# Side-chain swaps in a nanobody against MreB

The surface covered by this nanobody was made mostly of loops: the target's arginine-rich N-terminal segment, a hydrophobic stretch in the middle of the chain, and a basic and aromatic patch nearer the C-terminus. The target was the rod shape-determining protein MreB from Photobacterium, possibly a single domain of it. Every structure and outcome described here was computed, and none was measured.

Target sequence: MNRLRQYRRVIYIQVAQDQVTVTDARTGKSVTENSEMPFSSRRLAVGHFYRAADTLKRAYLQLYPRSFSLLEPIIVIHQRYLCEEGLSLVEERVLLELSGLIKSRYRYIWQGEPLSPAQLLAGEYQS

Starting nanobody: QVQLVETGGGLVQAGGSLRLSCAASGRGSSRYILAWFRQAPGTEREFVALISRDGRTLYADSVKGRFVISRDNDKNMAYLQMNSLKSEDTAIYYCGAIRSSSDSDDDDPDLPAYWGQGTQVTVSS

Backbone model:
Amino acid sequence: MNRLRQYRRVIYIQVAQDQVTVTDARTGKSVTENSEMPFSSRRLAVGHFYRAADTLKRAYLQLYPRSFSLLEPIIVIHQRYLCEEGLSLVEERVLLELSGLIKSRYRYIWQGEPLSPAQLLAGEYQS
Amino acid sequence: QVQLVETGGGLVQAGGSLRLSCAASGRGSSRYILAWFRQAPGTEREFVALISRDGRTLYADSVKGRFVISRDNDKNMAYLQMNSLKSEDTAIYYCGAIRSSSDSDDDDPDLPAYWGQGTQVTVSS
């Protein structure tokens, strides 16, 4: 049982083709940023790591411009492009590295249907 | 390795005030987030307030505006000033020490790594 979990931010990161959306599950606010240069390729949703990282950073800073938090957030990262047959272990590792731009030990990879704020707050990314 | 001792509990009339103290000791104890939790009979232990070393605070909604947490880093003490007390505040109050870093692999960072023995607060109507 996690008595502080309800006080942590829950940050939902969706990685689409050359695009990153960051959603704060508690407020429902979202920011979508398109990459300045393509980060996707025909084979990999994240083909150019640093371009995807820049895109994520820009979206995150718009959502949290004064980005200090007393508690580490919960981060859920969800690849939405080139994922029809699931993710390889390499793709999972790339998503974990990408989410590492936000300091937290609570990082989860989600696969499947997009999660609503209510589903995120209910912890449905763990199943 | 970190020891926490709560003092200041007791019986108080509704509407009254009480101040709890938590003395922390042991190696590295000054680096922890200090927190108060409480447990009423028949319930789970619930979060009340926490304070980081640099003075940032977080409060449970049920106590916001009535309770004030503070700390004295030189004395390695945390304090909980409880005002406008209600019968619903009756509980055993526990001090806890929470690791603020993700560099430990043996703790649940959503729970204190260390707990005190608790101090009873009873609010009479």

Residues are numbered sequentially along each chain, without an antibody numbering scheme. In the starting model, the binder's framework residues F37 and F47 lay against target R3, L4 and Y7. Its CDR2 loop covered target F68, L70 and L71, while CDR3 reached both the N-terminal segment and target R105 and Y106. All swaps were in the binder.

## D110→F

D110→F reduced predicted binding relative to the starting design. The aspartate had formed a hydrogen bond with target N2, a backbone pairing with L4 and a salt bridge with R8. With phenylalanine, the binder could not be placed reliably, perhaps because a bulky nonpolar ring cannot replace a carboxylate's polar bonds.

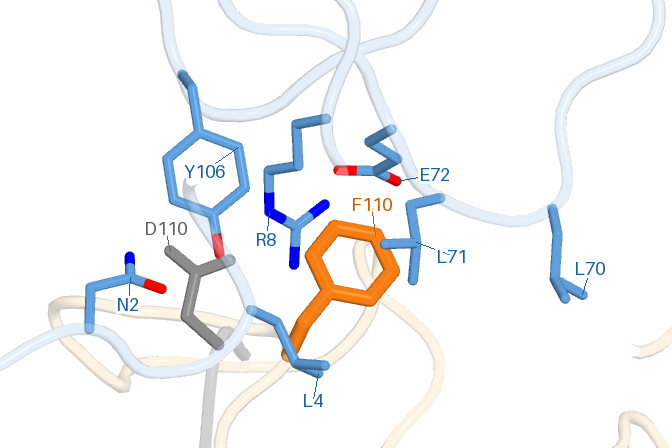
D110→F laid onto the earlier pose near target N2, L4 and R8, with the old side chain gray, the new one orange and target residues blue. Throughout, dashed lines are the polar contacts of just the one model drawn; a bond that most other predictions lack is treated as absent in the text.

## L111→G

Predicted binding was improved by L111→G, which became the running best. Leucine had rested against target R3, whereas glycine only grazed L4. Nearby, binder P109 gave up its contacts with target R8 and Y106, but backbone hydrogen bonds appeared from binder D108 and P109 to target R105, and binder D110 bonded to the backbone of target R5. Glycine's flexibility may have let CDR3 settle differently.

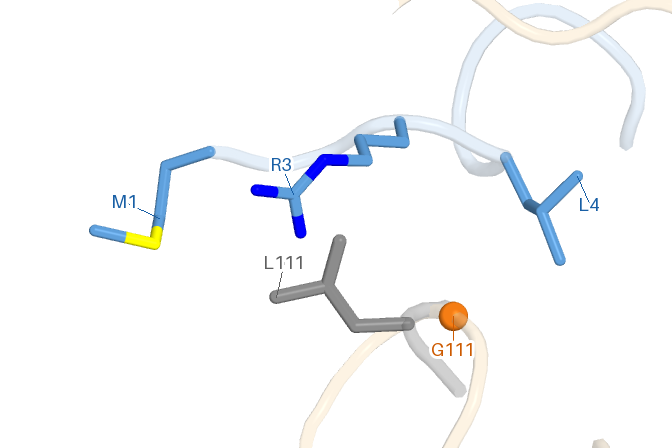
L111→G beside target M1, R3 and L4.

## D107→Y

Added to the running best, D107→Y was predicted to impair binding. The aspartate had no lasting target contact, and tyrosine gained one against target R105. However, binder D108 and P109 lost their backbone hydrogen bonds to that arginine, which may have outweighed the new packing.

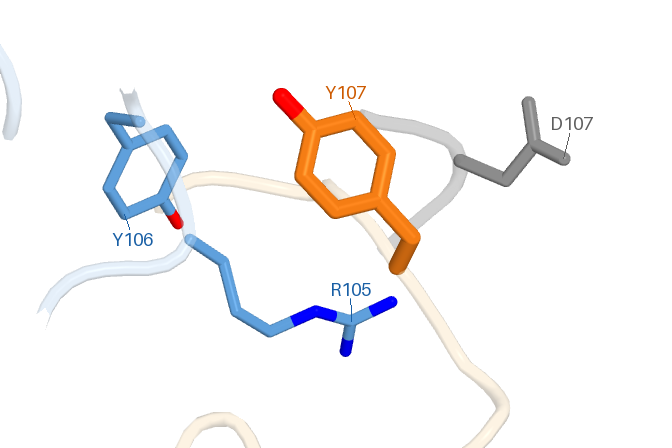
D107→Y near target R105 and Y106, with the old binder laid onto the new pose.

## I33→L/R56→E/S104→Y/D107→Y

The variant I33→L/R56→E/S104→Y/D107→Y was superior by the score, and all four swaps were carried forward. Binder Y107 now lay against target R105 and Y106 and hydrogen-bonded to the latter, while position 104 lost its contact with Y106. Binder E56 covered target F68 and L70 as arginine had, and L33 only brushed L70 and L71.

Elsewhere, binder D103 gained a salt bridge to target K103, and the backbone bond from binder P109 moved from target R105 to Y106. The tyrosine that had been unfavorable alone thus appeared to depend on its companions, although which one mattered was not resolved.

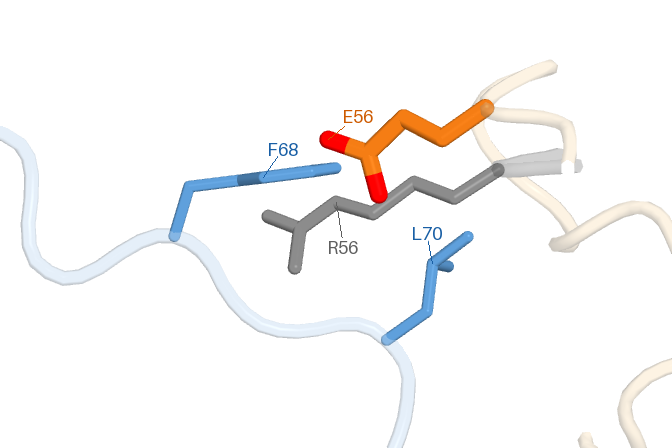
R56→E beside target F68 and L70.

## D103→S/Y107→H/D110→E/G111→D

D103→S/Y107→H/D110→E/G111→D greatly reduced predicted binding. Serine lost the salt bridge to target K103, and histidine did not hold target R105 and Y106. In the running best, binder D110 had engaged target M1, N2 and R3, including a salt bridge to R3; the longer glutamate merely leaned on N2. Binder D111 scarcely reached the target. With so many losses together, no single swap could be blamed.

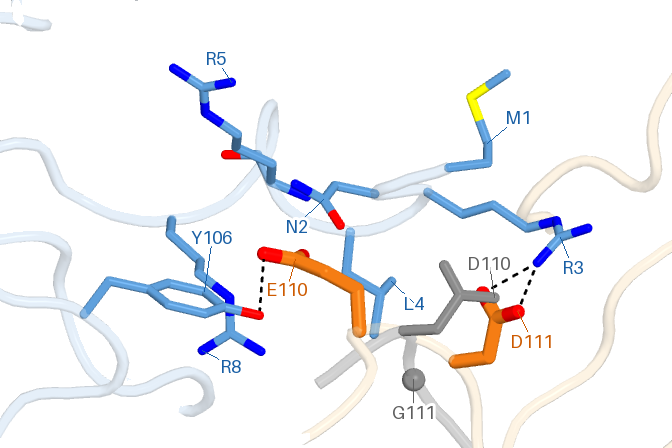
D110→E/G111→D among target M1, N2, R3 and L4.

## S52→F/L58→F/S101→D/D103→Y

S52→F/L58→F/S101→D/D103→Y was far inferior by the score. Binder L58 had sat against target Y7 and binder D103 had paired with target K103, while both serines were marginal contacts. The variant yielded no dependable complex. Crowding by the new rings and loss of the charge pair were both plausible causes.

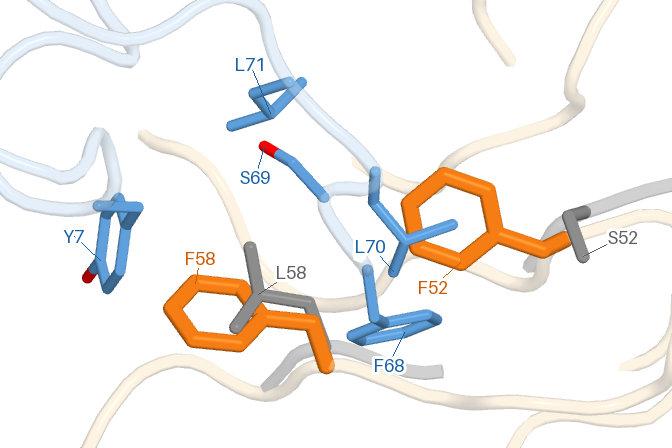
L58→F/S52→F laid onto the earlier pose near target Y7, F68, L70 and L71.

## S102→H

The single swap S102→H was predicted to diminish binding sharply. Serine had hydrogen-bonded to target E72 through both backbone and side chain. Histidine kept a bond to E72 and touched target K103 and R105, but the backbone bond disappeared, as did the links from binder D103 to target K103 and the hydrogen bond from binder Y107 to target Y106. The larger residue probably disturbed its neighbors' fit.

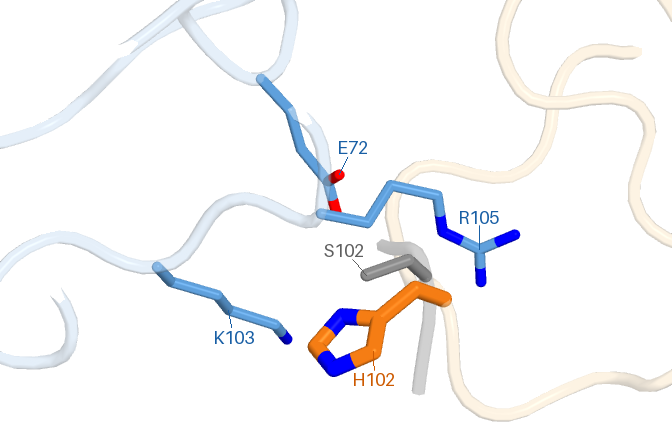
S102→H with target E72, K103 and R105.

## L58→Y

Predicted binding was much reduced by L58→Y. Leucine had nestled against target Y7, and with tyrosine no trustworthy pose emerged. The earlier variant containing F58 had behaved similarly, suggesting that this site accommodates a branched aliphatic side chain more readily than a ring.

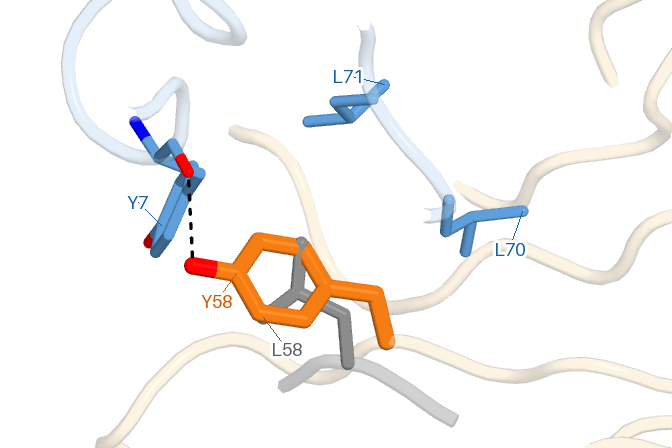
L58→Y near target Y7, L70 and L71.

## D110→L

D110→L was predicted to impair binding severely. The aspartate had bonded to the backbone of target N2 and R3 and paired with the charge of R3. Leucine is similar in shape but its side chain can do neither, and the binder's placement became uncertain. As with phenylalanine, the missing carboxylate was the likely cause.

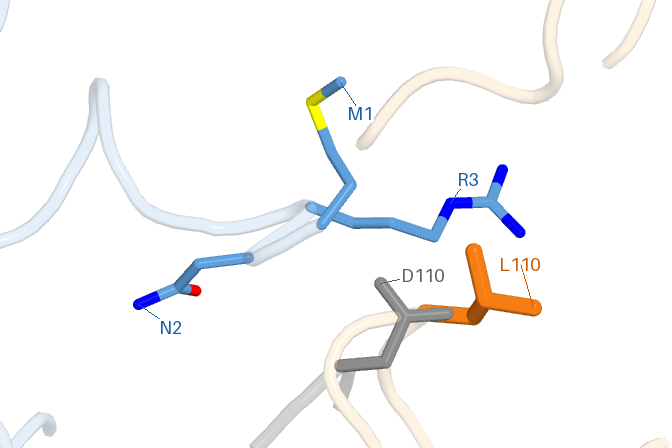
D110→L beside target M1, N2 and R3.

## L33→I/S102→V/D103→E/Y107→D

By the score, L33→I/S102→V/D103→E/Y107→D was far inferior to the running best. Position 33 stayed peripheral, but valine lost the hydrogen bonds to target E72, and aspartate at 107 let go of target R105 and Y106. Binder E103 kept its negative charge yet made no salt bridge to target K103. New bonds from binder D110 to target R5 and R8 apparently did not compensate.

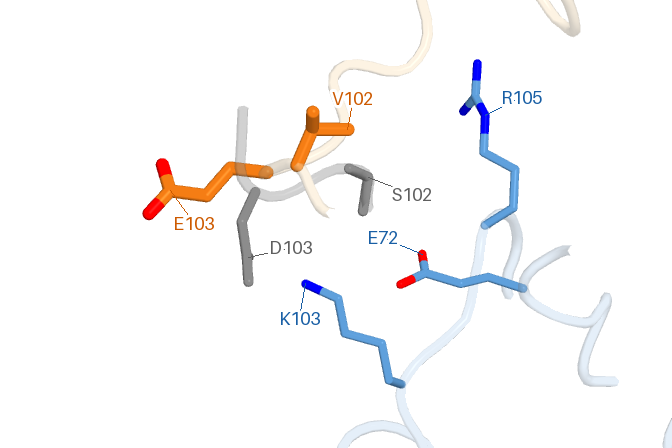
S102→V/D103→E with target E72, K103 and R105.

## E56→N/S102→V/P109→E/D110→E

With E56→N/S102→V/P109→E/D110→E, predicted binding was strongly reduced. Asparagine preserved the contacts with target F68 and L70, while valine again lost E72. Binder E109 made a backbone bond to target R105 but lacked proline's packing, and E110 shifted from target M1 and R3 toward R5 and Y106. The contacts pointed to CDR3 without singling out one swap.

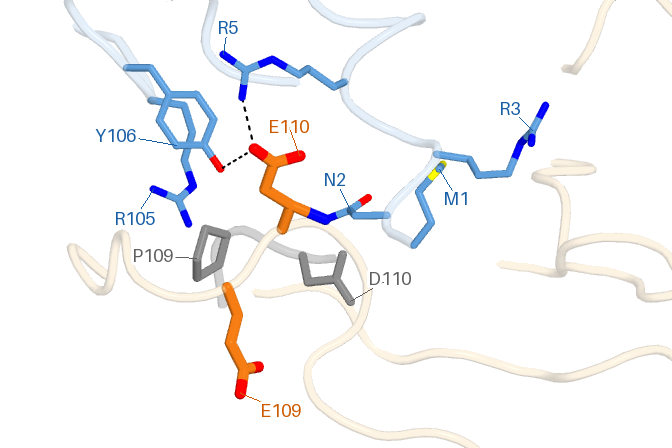
D110→E/P109→E near target N2, R3, R5, R105 and Y106.

## Y107→D

The reversion Y107→D was predicted to diminish binding. Aspartate made no persistent contact where tyrosine had engaged target R105 and Y106, and the salt bridge from binder D103 to target K103 also vanished. This variant isolated the tyrosine's contribution: it helped in the running best, despite having hurt before positions 33, 56 and 104 changed.

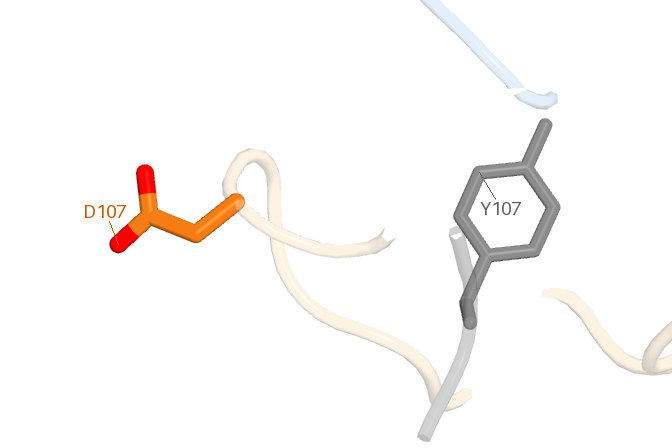
Y107→D with the old binder laid onto the new pose and no target residue close enough to draw.

## S102→Q

S102→Q reduced predicted binding by a wide margin. Glutamine lost serine's bonds to target E72 and only skimmed F68 and K103, while binder D103 and Y107 lost contacts too. Together with the histidine result, this suggested that position 102 needed small size as well as polarity.

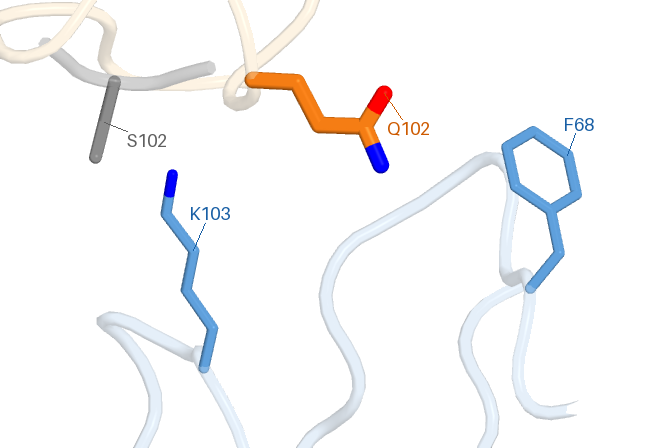
S102→Q near target F68 and K103, with the old binder laid onto the new pose.

## E56→W/T57→I/Y59→V/Y107→W

The combination E56→W/T57→I/Y59→V/Y107→W was far inferior by the score. The three CDR2 positions kept their target partners. Binder W107 still lay against target R105 and Y106 but lacked tyrosine's hydrogen bond to Y106. That loss may have contributed, though the contacts did not fully explain so large a drop.

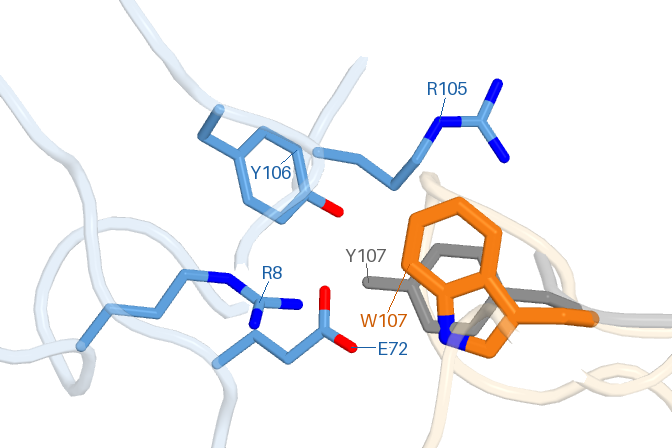
Y107→W among target R8, E72, R105 and Y106.

## L50→S

L50→S was predicted to impair binding greatly. Leucine had made a hydrophobic contact with target L70, and the serine variant had no convincing docked arrangement. A small polar side chain probably left that nonpolar surface poorly covered.

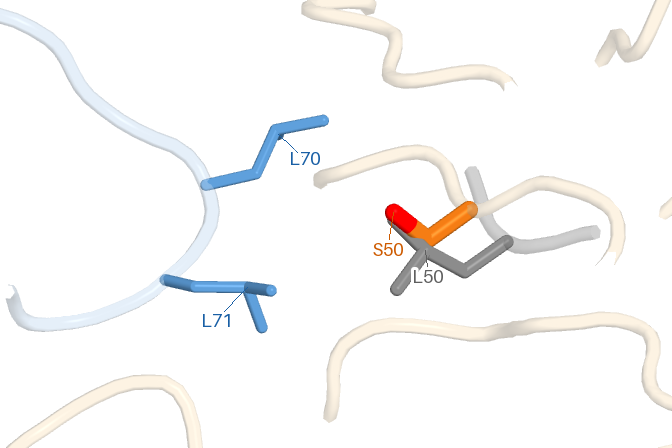
L50→S beside target L70 and L71.

## S101→Q/S102→K/P109→W/D110→Q

Predicted binding was heavily reduced by S101→Q/S102→K/P109→W/D110→Q. The swaps replaced residues that had held target E72, R105, Y106 and the N-terminus, and the complex could no longer be modelled with confidence. Added bulk and a more positive loop facing a basic surface may both have played a part.

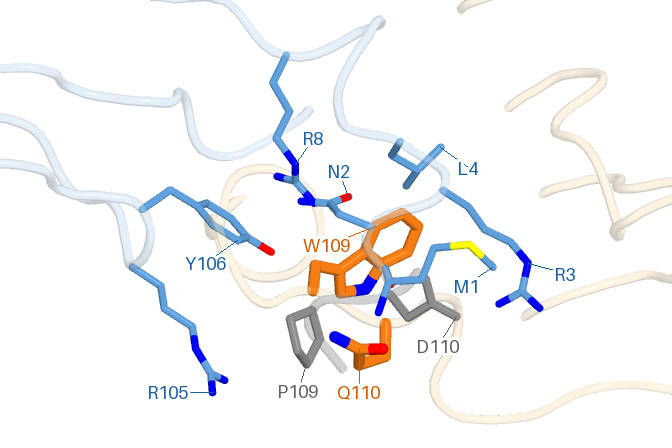
P109→W/D110→Q laid onto the earlier pose near target M1, N2, R3, R105 and Y106.

## I98→L

I98→L was predicted to boost binding and was kept in the running best. Both isomers made only glancing contact with target L4, although binder L58 gained packing against target L71. A subtle repositioning was possible, but the local contacts offered no clear explanation.

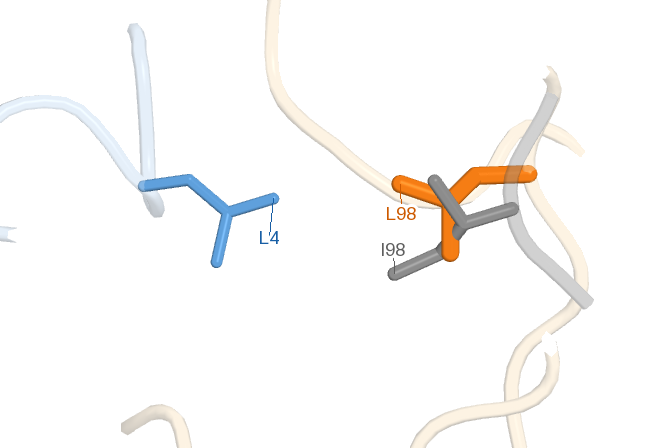
I98→L beside target L4.

## The resulting design

The best design overall carried I33→L/R56→E/I98→L/S104→Y/D107→Y/L111→G. It was far superior to the start by the score, and its interface was predicted with confidence.

Final nanobody: QVQLVETGGGLVQAGGSLRLSCAASGRGSSRYLLAWFRQAPGTEREFVALISRDGETLYADSVKGRFVISRDNDKNMAYLQMNSLKSEDTAIYYCGALRSSSDYDDYDPDGPAYWGQGTQVTVSS

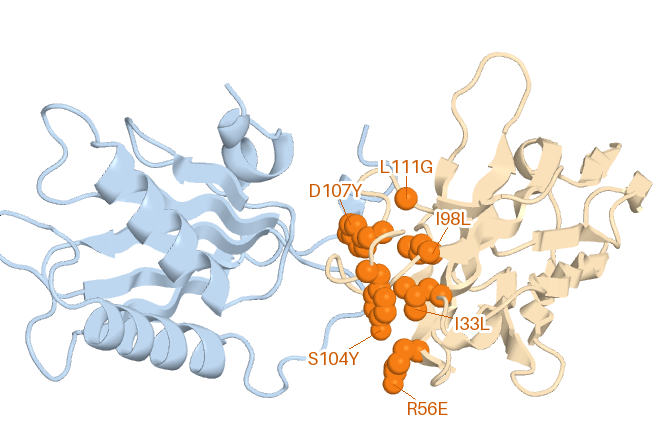
The whole final complex, with the target pale blue, the binder pale orange and side chains that differ from the start as orange spheres.

## What this target wants from a binder

The predictions favored a CDR3 with short polar side chains at specific sites: S102 bonding to target E72, D103 pairing with target K103, and D110 holding the target's N-terminus. Binder P109 and Y107 covered target R105 and Y106, although the tyrosine helped only alongside its companion swaps. Glycine at 111 and leucine at 98 were preferred despite little direct contact.

Outside CDR3, the favored design kept hydrophobic side chains, with binder F37 and F47 around target L4, binder L50 by target L70, and binder L58 against target Y7 and L71. The predictions argued against larger residues at binder position 102, nonpolar ones at 110, an aromatic ring at 58 and serine at 50. Even glutamate for aspartate at 103 or 110 appeared only in much inferior variants, though neither swap was tested alone.